# What Does HIRAN Domain-Containing Protein Ask of an Antibody?

The target is HIRAN domain-containing protein, from Bacteria, and the binder is an antibody Fv with a heavy and a light chain, each numbered sequentially.

Target sequence: MTSIAVAGSRFRNREYLEKELEKSKIYYLTREKDNLYDEKAIKIVGETGYVIGYVPRKENYILSNLLDGGKLLYCRVTEYNLYEDCIYANVYLSYKDVIETVENSLKMVLDKSRIKLIN

Starting antibody: VH: QVQLQESGPGLVKPSETLSLTCTVSGGSLMGYRWSWIRQPPGKGLEWIGYITFLGYTNYNPSLKSRVTISVDTAKNQFSLNLNSVTAADTAVYYCARTNETLVRDREWADLMNVWGQGTPVTVSS VL: DIVMTQSPLSLPVTPGEPASMSCRSSQSLVDSNGANRLDWYLQKPGQSPQLLIYLASKRFSGVSDRFSGSGSGTNFTLKISRVEAEDVGVYYCMQSYEYPVTFGPGTKVDIK

In silico complex, binder last:
Amino acid sequence: MTSIAVAGSRFRNREYLEKELEKSKIYYLTREKDNLYDEKAIKIVGETGYVIGYVPRKENYILSNLLDGGKLLYCRVTEYNLYEDCIYANVYLSYKDVIETVENSLKMVLDKSRIKLIN
Amino acid sequence: QVQLQESGPGLVKPSETLSLTCTVSGGSLMGYRWSWIRQPPGKGLEWIGYITFLGYTNYNPSLKSRVTISVDTAKNQFSLNLNSVTAADTAVYYCARTNETLVRDREWADLMNVWGQGTPVTVSS
Amino acid sequence: DIVMTQSPLSLPVTPGEPASMSCRSSQSLVDSNGANRLDWYLQKPGQSPQLLIYLASKRFSGVSDRFSGSGSGTNFTLKISRVEAEDVGVYYCMQSYEYPVTFGPGTKVDIK
Repeated sequence: MTSIAVAGSRFRNREYLEKELEKSKIYYLTREKDNLYDEKAIKIVGETGYVIGYVPRKENYILSNLLDGGKLLYCRVTEYNLYEDCIYANVYLSYKDVIETVENSLKMVLDKSRIKLIN
Repeated sequence: QVQLQESGPGLVKPSETLSLTCTVSGGSLMGYRWSWIRQPPGKGLEWIGYITFLGYTNYNPSLKSRVTISVDTAKNQFSLNLNSVTAADTAVYYCARTNETLVRDREWADLMNVWGQGTPVTVSS
Repeated sequence: DIVMTQSPLSLPVTPGEPASMSCRSSQSLVDSNGANRLDWYLQKPGQSPQLLIYLASKRFSGVSDRFSGSGSGTNFTLKISRVEAEDVGVYYCMQSYEYPVTFGPGTKVDIK
């Protein structure tokens, strides 16, 4: 578990950013290897596919190596203040079994017809 | 390089369901929006909707009552079902990837720069 | 929905000469950060669309500097400084300001 400050979020549309922050409980981290400015860039993507920002460059080296090594990383926003252009999140490393559990839980929330059958 | 390839029947009978699959190779589904777009013969382009890796969908309101987009993460595919088709649904169907990214001058862009080759679908008796 | 219009719908061109086409939106495409959310695509005969210009004026990677985009708000222009045979096709503008994203009807560029 690593705490980060989300980079680049101040350039987002504030209304859309706030809507995503209210809606998404989990954000997934994905490599953007073809990023023109940072070959180690990592996007932070909400449940609707809206990108809230990037992992800061100072954390990129370790986290990009984990992602490139096949690890799944996700984060949860711990606090934000859009007046101050601040979003903070905790990053979690997930193993395959934990990944499948998290994905299944998210799929059950998104597919309400399945929640009743699984208990 | 990421590549997208549409597949499915080229002929669909009126009132039936059009089903297409887009297979993604050379890259992950994570972190992008995956769209279906169509182009009737000799006409312009119409966005149908997108899906994300976790299954969130957004549909064009003009088609929403008839459209279902789904994702199969194990096969690295996403699919389109369009119900109750008519001749008006005859078109070339494309899949496309949107990369939402921070570009120069501190601006966010939605880059829809990766497209499949397109697959023609005719709705006819 | 945002309605996109383009003119001319047909643009016959002579190789080596400049070409210009316009795109108009039914409402402003300027987002809260001042960016114009307007993209240009080229669809060559028998091909899928390819991105040329994003955010009204920025060339996508690998696109020739013969292409330039300009404009703001509701009025946008794509220019080709010197037309080549490979530029033949239909040019579409698309707004990415809101969903559903919408395309203009296209400007067909063809050799005279």

The structures and the binding outcomes below are all computed estimates of interface quality; none has been tested by experiment.

## Heavy L54F

L54 sits in CDR-H2 of the heavy chain, where its aliphatic side chain rests against Y28 and L106 of the target. The replacement L54F puts an aromatic ring in its place. Does a flat ring serve this greasy patch better than a branched chain?

Prediction: the variant scores level with the starting design, which stays the current lead. F54 still lies against target Y28 but no longer reaches target L106, while heavy E100 gains contact with target R12. One hydrophobic side chain probably does much the same work here as the other.

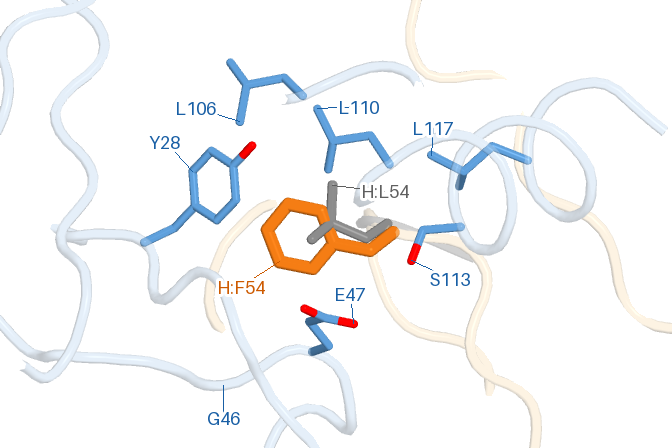
Close-up of heavy L54F, with the old side chain in gray, the new one in orange and target residues, including Y28 and L106, in blue. Each close-up shows one of several predicted models, with close polar atoms joined by dashes; the text goes by what most predictions agree on, which may be fewer bonds.

## Heavy E100W

E100, in CDR-H3, is busy in the current lead. Its side chain forms a salt bridge with target R12, hydrogen-bonds to the backbone of target V51 and lies against V51, while its own backbone hydrogen-bonds to target K43. E100W exchanges a charged side chain for a large aromatic one. Can added surface stand in for those polar links?

Prediction: the replacement is predicted to impair binding, so E100 stays. W100 covers target R12, Y50 and V51, but the salt bridge and the hydrogen bonds to V51 and K43 are gone. Nearby, heavy R33 switches its hydrogen bond from the backbone of target G49 to that of T48, and heavy L102 loses touch with target F11. The likely reason is that tryptophan's bulk does not repay the lost polar contacts.

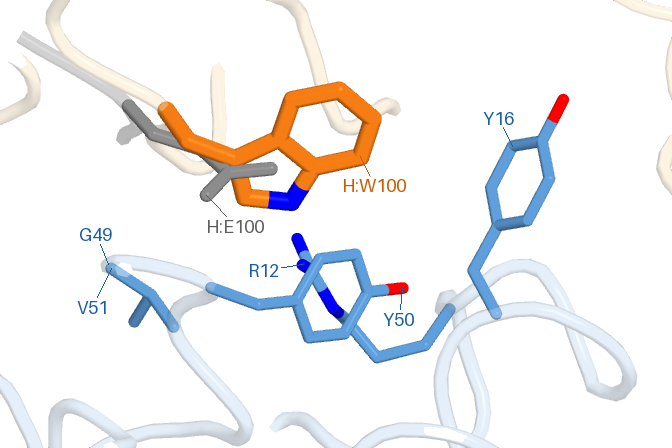
Close-up of heavy E100W beside target R12, Y50 and V51.

## Heavy R106W

R106, also in CDR-H3, lies against target F11, yet its positive charge sits close to another positive charge, target R10. R106W removes the charge and offers a broad aromatic surface. How does the model weigh that exchange?

Prediction: binding is expected to be about as good as before, and the current lead keeps R106. W106 still rests against target F11, and the like-charge pairing with R10 disappears. Relief from repulsion might be expected to help, but the contacts don't show why it brings no gain here.

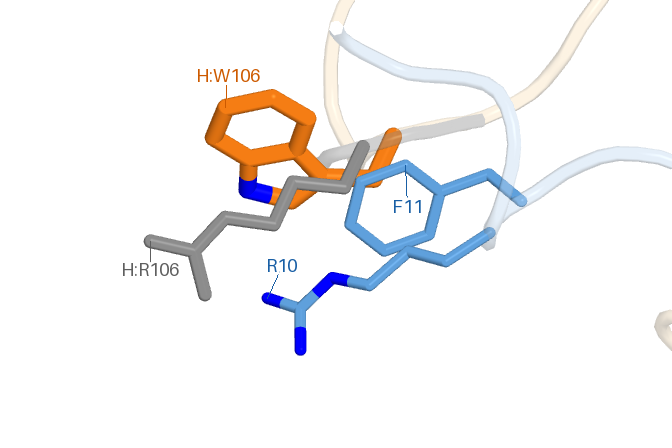
Close-up of heavy R106W beside target R10 and F11.

## Heavy Y32F

Y32 belongs to CDR-H1 and only grazes target R31 and K43. Y32F keeps the aromatic ring and deletes the hydroxyl group. Is that hydroxyl worth anything at this spot?

Prediction: the replacement is predicted to be harmless, though not helpful, and the current lead is unchanged. F32 still brushes target K43 but leaves R31. Since the tyrosine makes no hydrogen bond to the target in the model, losing its hydroxyl plausibly costs little.

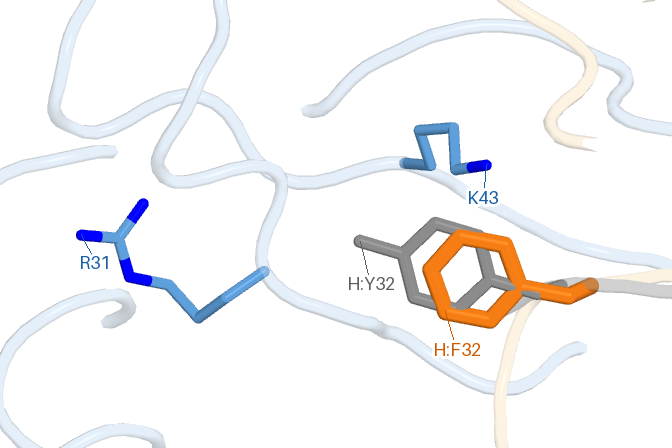
Close-up of heavy Y32F beside target R31 and K43.

## Heavy G31N

G31, next door in CDR-H1, has no side chain, but its backbone hydrogen-bonds to target K43. G31N adds a small polar amide. Does the new group earn its place beside the target strand?

Prediction: the variant is neither more nor less likely to bind, by the model, so G31 remains. N31 hydrogen-bonds to target T30 and lies against it, but the backbone link to K43 is lost. Elsewhere, heavy E100 touches target R12, heavy R33 gives up its hydrogen bond to the backbone of target G49, and heavy R106 moves away from target R10. A plausible reading is that the new polar contact merely offsets the lost ones.

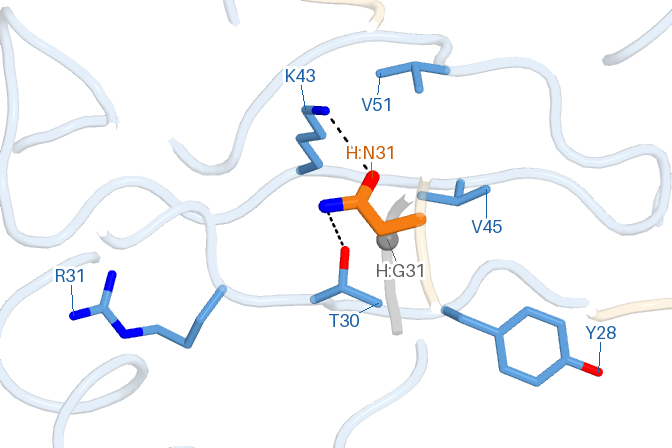
Close-up of heavy G31N beside target T30 and K43.

## Heavy R106L

R106 is still in the current lead, lying against target F11 with its charge near that of target R10. This time the replacement is R106L, which is uncharged like tryptophan but smaller and aliphatic. What does leucine do at the same spot?

Prediction: R106L is predicted to improve binding, and it is carried forward in the new current lead. L106 keeps the contact with target F11 and ends the like-charge approach to R10, although heavy L102 loses its own contact with F11. Losing the charge cannot be the whole story, because tryptophan loses it too without a gain; leucine's more compact, hydrophobic side chain may simply suit the space better.

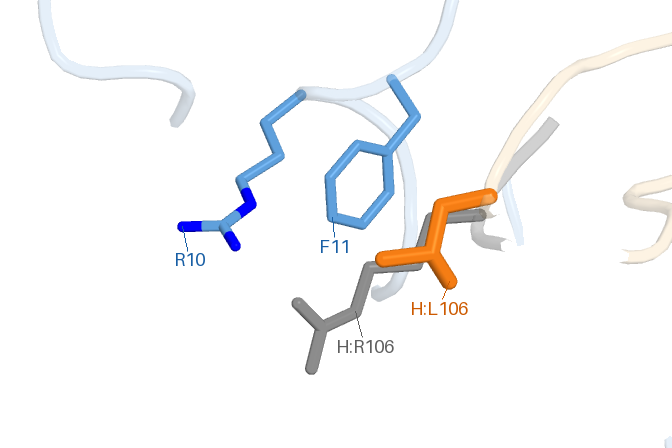
Close-up of heavy R106L beside target R10 and F11.

## Light D31Q

Attention moves to the light chain, where D31 in CDR-L1 makes only slight contact with target N13. D31Q trades a negative charge for a longer, neutral amide. Does the extra reach matter?

Prediction: the model places this variant on a par with the current lead, which keeps D31. Q31 now lies against target N13 and Y16. In return, heavy R33 loses contact with target Y50, and light N33 drops a hydrogen bond to the backbone of target R12. The longer side chain gathers more surface, but those losses probably cancel the benefit.

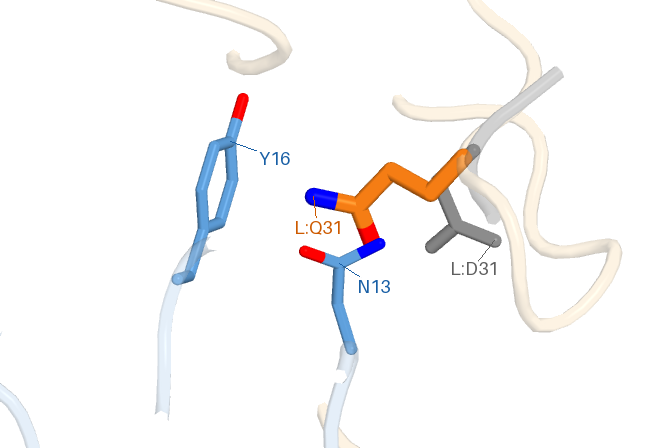
Close-up of light D31Q beside target N13 and Y16.

## Heavy F53D

F53, in CDR-H2, rests its aromatic ring against target L106. F53D swaps the ring for a short, negatively charged side chain. What becomes of a hydrophobic contact when one partner turns acidic?

Prediction: the predicted effect is negative, and F53 is retained. D53 finds no lasting contact with the target, and heavy R33 also stops touching target G49 and Y50. The probable cause is that a small charged group cannot replace an aromatic ring against a leucine.

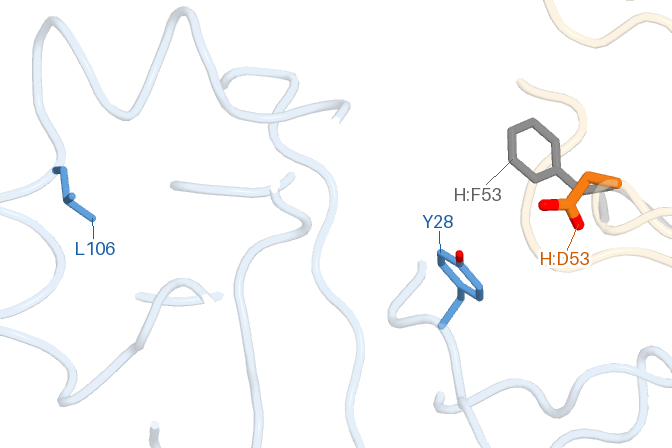
Close-up of heavy F53D beside target Y28 and L106.

## Light S32A

S32, in CDR-L1, hydrogen-bonds to target N13 through its hydroxyl. S32A removes that hydroxyl and leaves almost everything else in place. How much can one small polar group be worth?

Prediction: this variant is less likely to bind, by the model, so S32 stays. A32 merely brushes target N13. Light N33 also loses a hydrogen bond to the backbone of target R12, and the backbone of light Y97 loses one to target Y16. Alanine has no polar group with which to bond N13, which probably accounts for part of the drop.

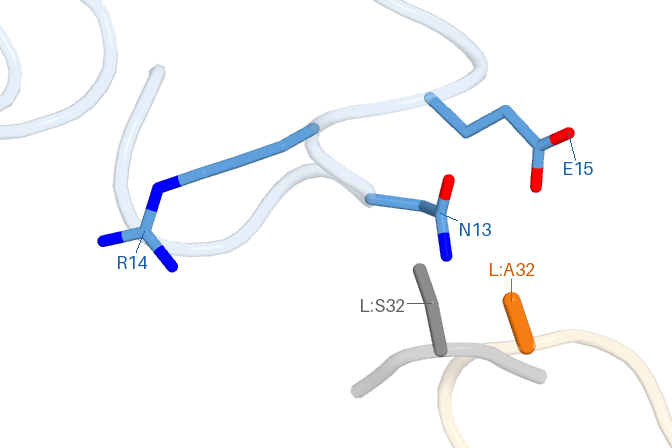
Close-up of light S32A beside target N13, R14 and E15.

## Heavy E100Q

Back in CDR-H3, E100 still holds its salt bridge with target R12, its side-chain hydrogen bond to the backbone of V51 and its backbone hydrogen bond to K43. E100Q keeps nearly the same shape but replaces the charged acid with a neutral amide. Is it the charge that counts, or the capacity for hydrogen bonding?

Prediction: the predicted effect is positive, and E100Q joins R106L in the current lead. Q100 hydrogen-bonds to target R12 in place of the salt bridge, and keeps the links to K43 and V51. Around it, heavy R33 gives up the backbone of G49 and contact with Y50, but hydrogen-bonds to both the backbone and side chain of target T48, and heavy Y56 settles against target K23. It seems that hydrogen bonding matters more here than a full negative charge, which also fits the poor showing of tryptophan.

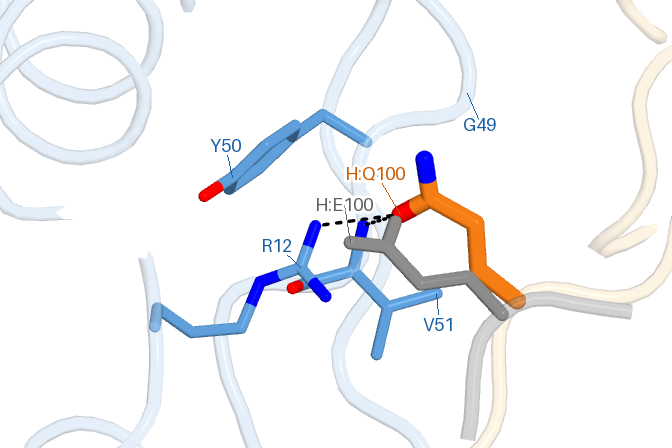
Close-up of heavy E100Q beside target R12, G49, Y50 and V51.

## Heavy V103I

V103, in CDR-H3, only skims target Y37. V103I lengthens the aliphatic side chain slightly. Can so small an extension find more to hold?

Prediction: no real change is expected, and V103 stays in the current lead. I103 still just skims target Y37. Its neighbors do shift: heavy L102 reaches target F11, while heavy R104 lies against Y37 and hydrogen-bonds to it through its backbone. Why these additions bring no gain is not evident from the contacts.

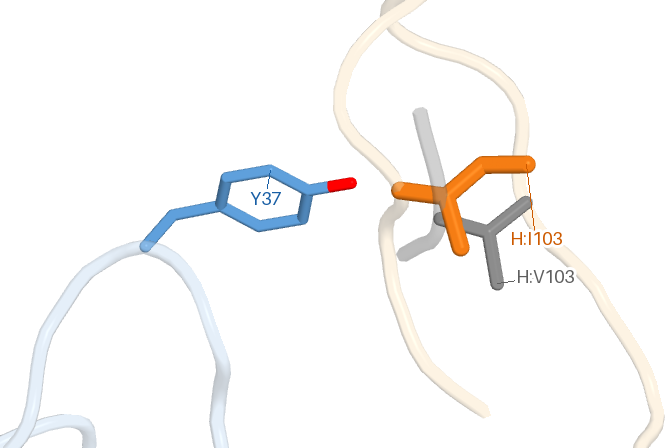
Close-up of heavy V103I beside target Y37.

## Heavy L102F

L102, also in CDR-H3, rests against target Y54, and its backbone hydrogen-bonds to the same residue. L102F offers an aromatic ring instead. Does Y54 prefer an aromatic neighbor?

Prediction: the variant scores neither above nor below the current lead, which keeps L102. F102 holds both contacts with Y54 and adds one with target F11, while heavy L54 reaches target L106. Both side chains are hydrophobic, so either probably satisfies this surface.

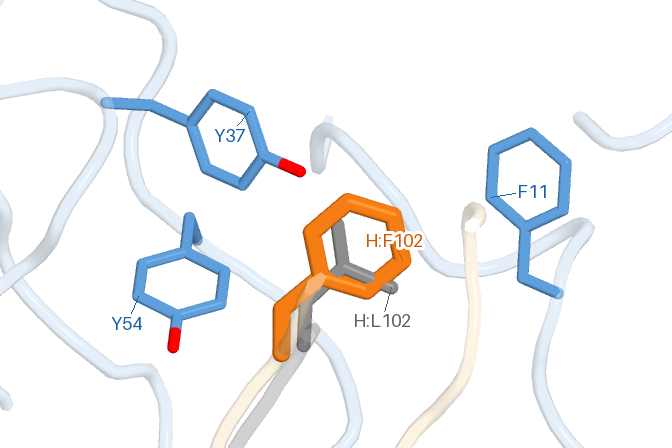
Close-up of heavy L102F beside target F11, Y37 and Y54.

## Heavy W108F

W108, near the end of CDR-H3, spreads over target F11, R12, V51, G53 and Y54, and its side chain hydrogen-bonds to the backbone of G8. W108F keeps an aromatic ring but gives up size and the polar group. Which of those features does the interface depend on?

Prediction: the replacement is predicted to be harmless, with binding about equal, and W108 stays. F108 still covers F11, R12, V51 and Y54, but loses G53 and the hydrogen bond to G8. Heavy L106 gains a backbone hydrogen bond to target Y37, while heavy R33 loses its bond to the T48 side chain and light Y97 its backbone bond to Y16. The retained aromatic surface probably preserves most of the value.

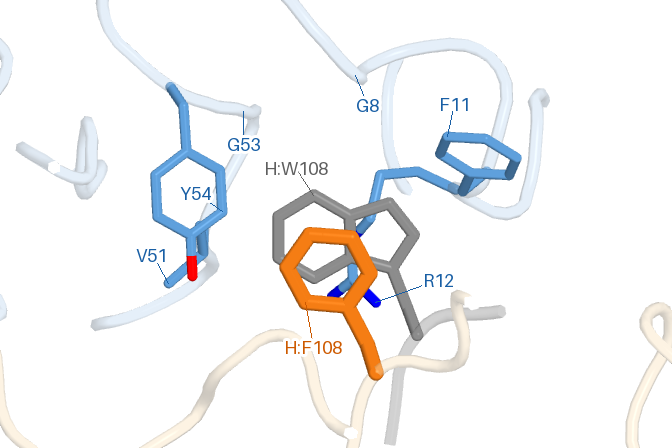
Close-up of heavy W108F beside target G8, F11, R12, V51, G53 and Y54.

## Heavy W108T

The same tryptophan, with the same broad set of contacts, now faces W108T. Threonine is small and polar, with no ring at all. What holds this part of the loop in place then?

Prediction: the replacement is predicted to be strongly harmful, and W108 is kept. T108 touches only target R12, and the modelled antibody shifts on the target. Heavy F53 moves against Y28 and heavy R104 against Y37, but heavy R33 and light Y97 lose the same hydrogen bonds as with phenylalanine. Since that variant holds its own, the missing aromatic surface is the likelier cause.

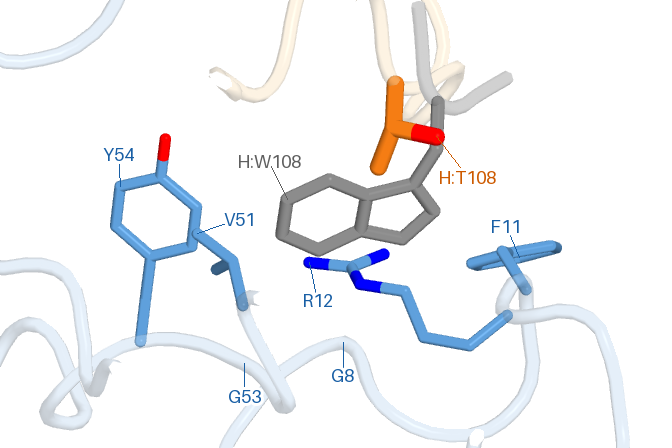
Close-up of heavy W108T beside target G8, F11, R12, V51, G53 and Y54.

## Heavy D105W

D105, in CDR-H3, has only a faint contact with target Y37. D105W replaces a small acid with the largest aromatic side chain. Will it find a surface to cover?

Prediction: binding is expected to stay about the same, and D105 remains. W105 touches Y37 as faintly as before. With so little target within reach, the added bulk probably has nothing to work on.

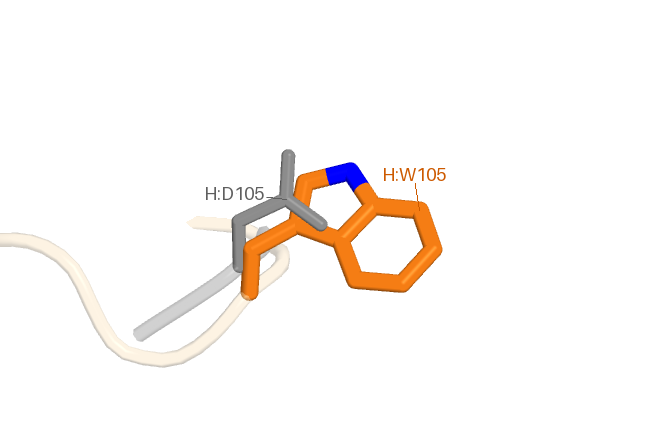
Close-up of heavy D105W, where no target residue is close enough to be drawn.

## Light S32K

S32 of the light chain, hydrogen-bonded to target N13, is changed once more, now by S32K. Lysine is long and positively charged. Could a different kind of polar contact take over?

Prediction: the variant is about as likely to bind as the current lead, by the model, and S32 is retained. K32 leaves N13 and forms a salt bridge with target E15, while heavy Q100 comes to rest against target R12. The new charge pairing probably makes up for the lost hydrogen bond, as alanine cannot.

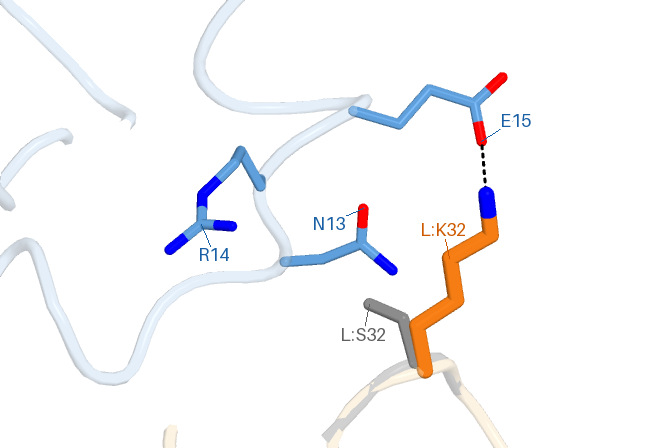
Close-up of light S32K beside target N13, R14 and E15.

## The Final Design

The overall best design is the starting antibody with heavy R106L and E100Q. It is predicted to bind far better than the start, and its modelled interface is a confident one.

Final antibody: VH: QVQLQESGPGLVKPSETLSLTCTVSGGSLMGYRWSWIRQPPGKGLEWIGYITFLGYTNYNPSLKSRVTISVDTAKNQFSLNLNSVTAADTAVYYCARTNQTLVRDLEWADLMNVWGQGTPVTVSS VL: DIVMTQSPLSLPVTPGEPASMSCRSSQSLVDSNGANRLDWYLQKPGQSPQLLIYLASKRFSGVSDRFSGSGSGTNFTLKISRVEAEDVGVYYCMQSYEYPVTFGPGTKVDIK

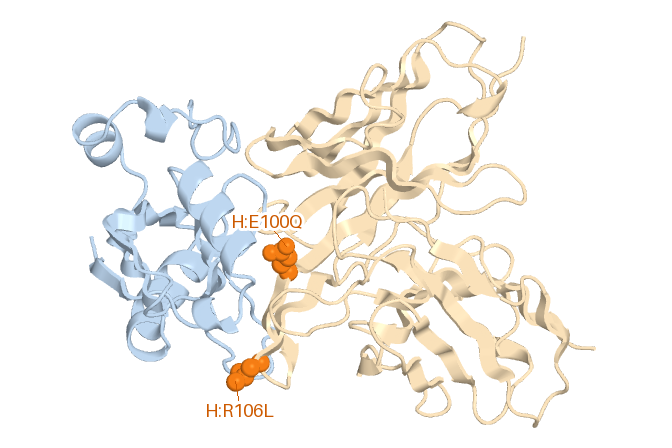
The whole final complex, with the target in pale blue, the binder in pale orange and the side chains that differ from the start as orange spheres.

## What This Target Wants From a Binder

The predictions favor a heavy chain that does most of the work, with CDR-H3 at its center. Position 108 needs an aromatic side chain to cover target F11, R12, V51 and Y54: tryptophan and phenylalanine are rated alike, while threonine is the costliest replacement seen. Position 100 favors a side chain that can hydrogen-bond to target R12 and the backbone of V51. Neutral glutamine is preferred to glutamate, and bulky tryptophan is best avoided.

At heavy 106, beside target F11 and the positive R10, leucine is favored. Removing the positive charge is not enough by itself, as tryptophan shows, so size or shape probably matters too.

In CDR-H2, position 53 should stay hydrophobic against target L106; aspartate is a poor choice. Position 54 accepts leucine or phenylalanine, as does position 102 in CDR-H3 against target Y54.

On the light chain, position 32 wants a polar partner for the target, either serine near N13 or lysine near E15, but not alanine. The replacements tried at heavy 31, 32, 103 and 105 and at light 31 make little predicted difference, so new contacts there are no promise of better binding. The broader lesson is to protect the aromatic and hydrogen-bonding anchors first, and to judge a replacement by what it gives up as well as by what it gains.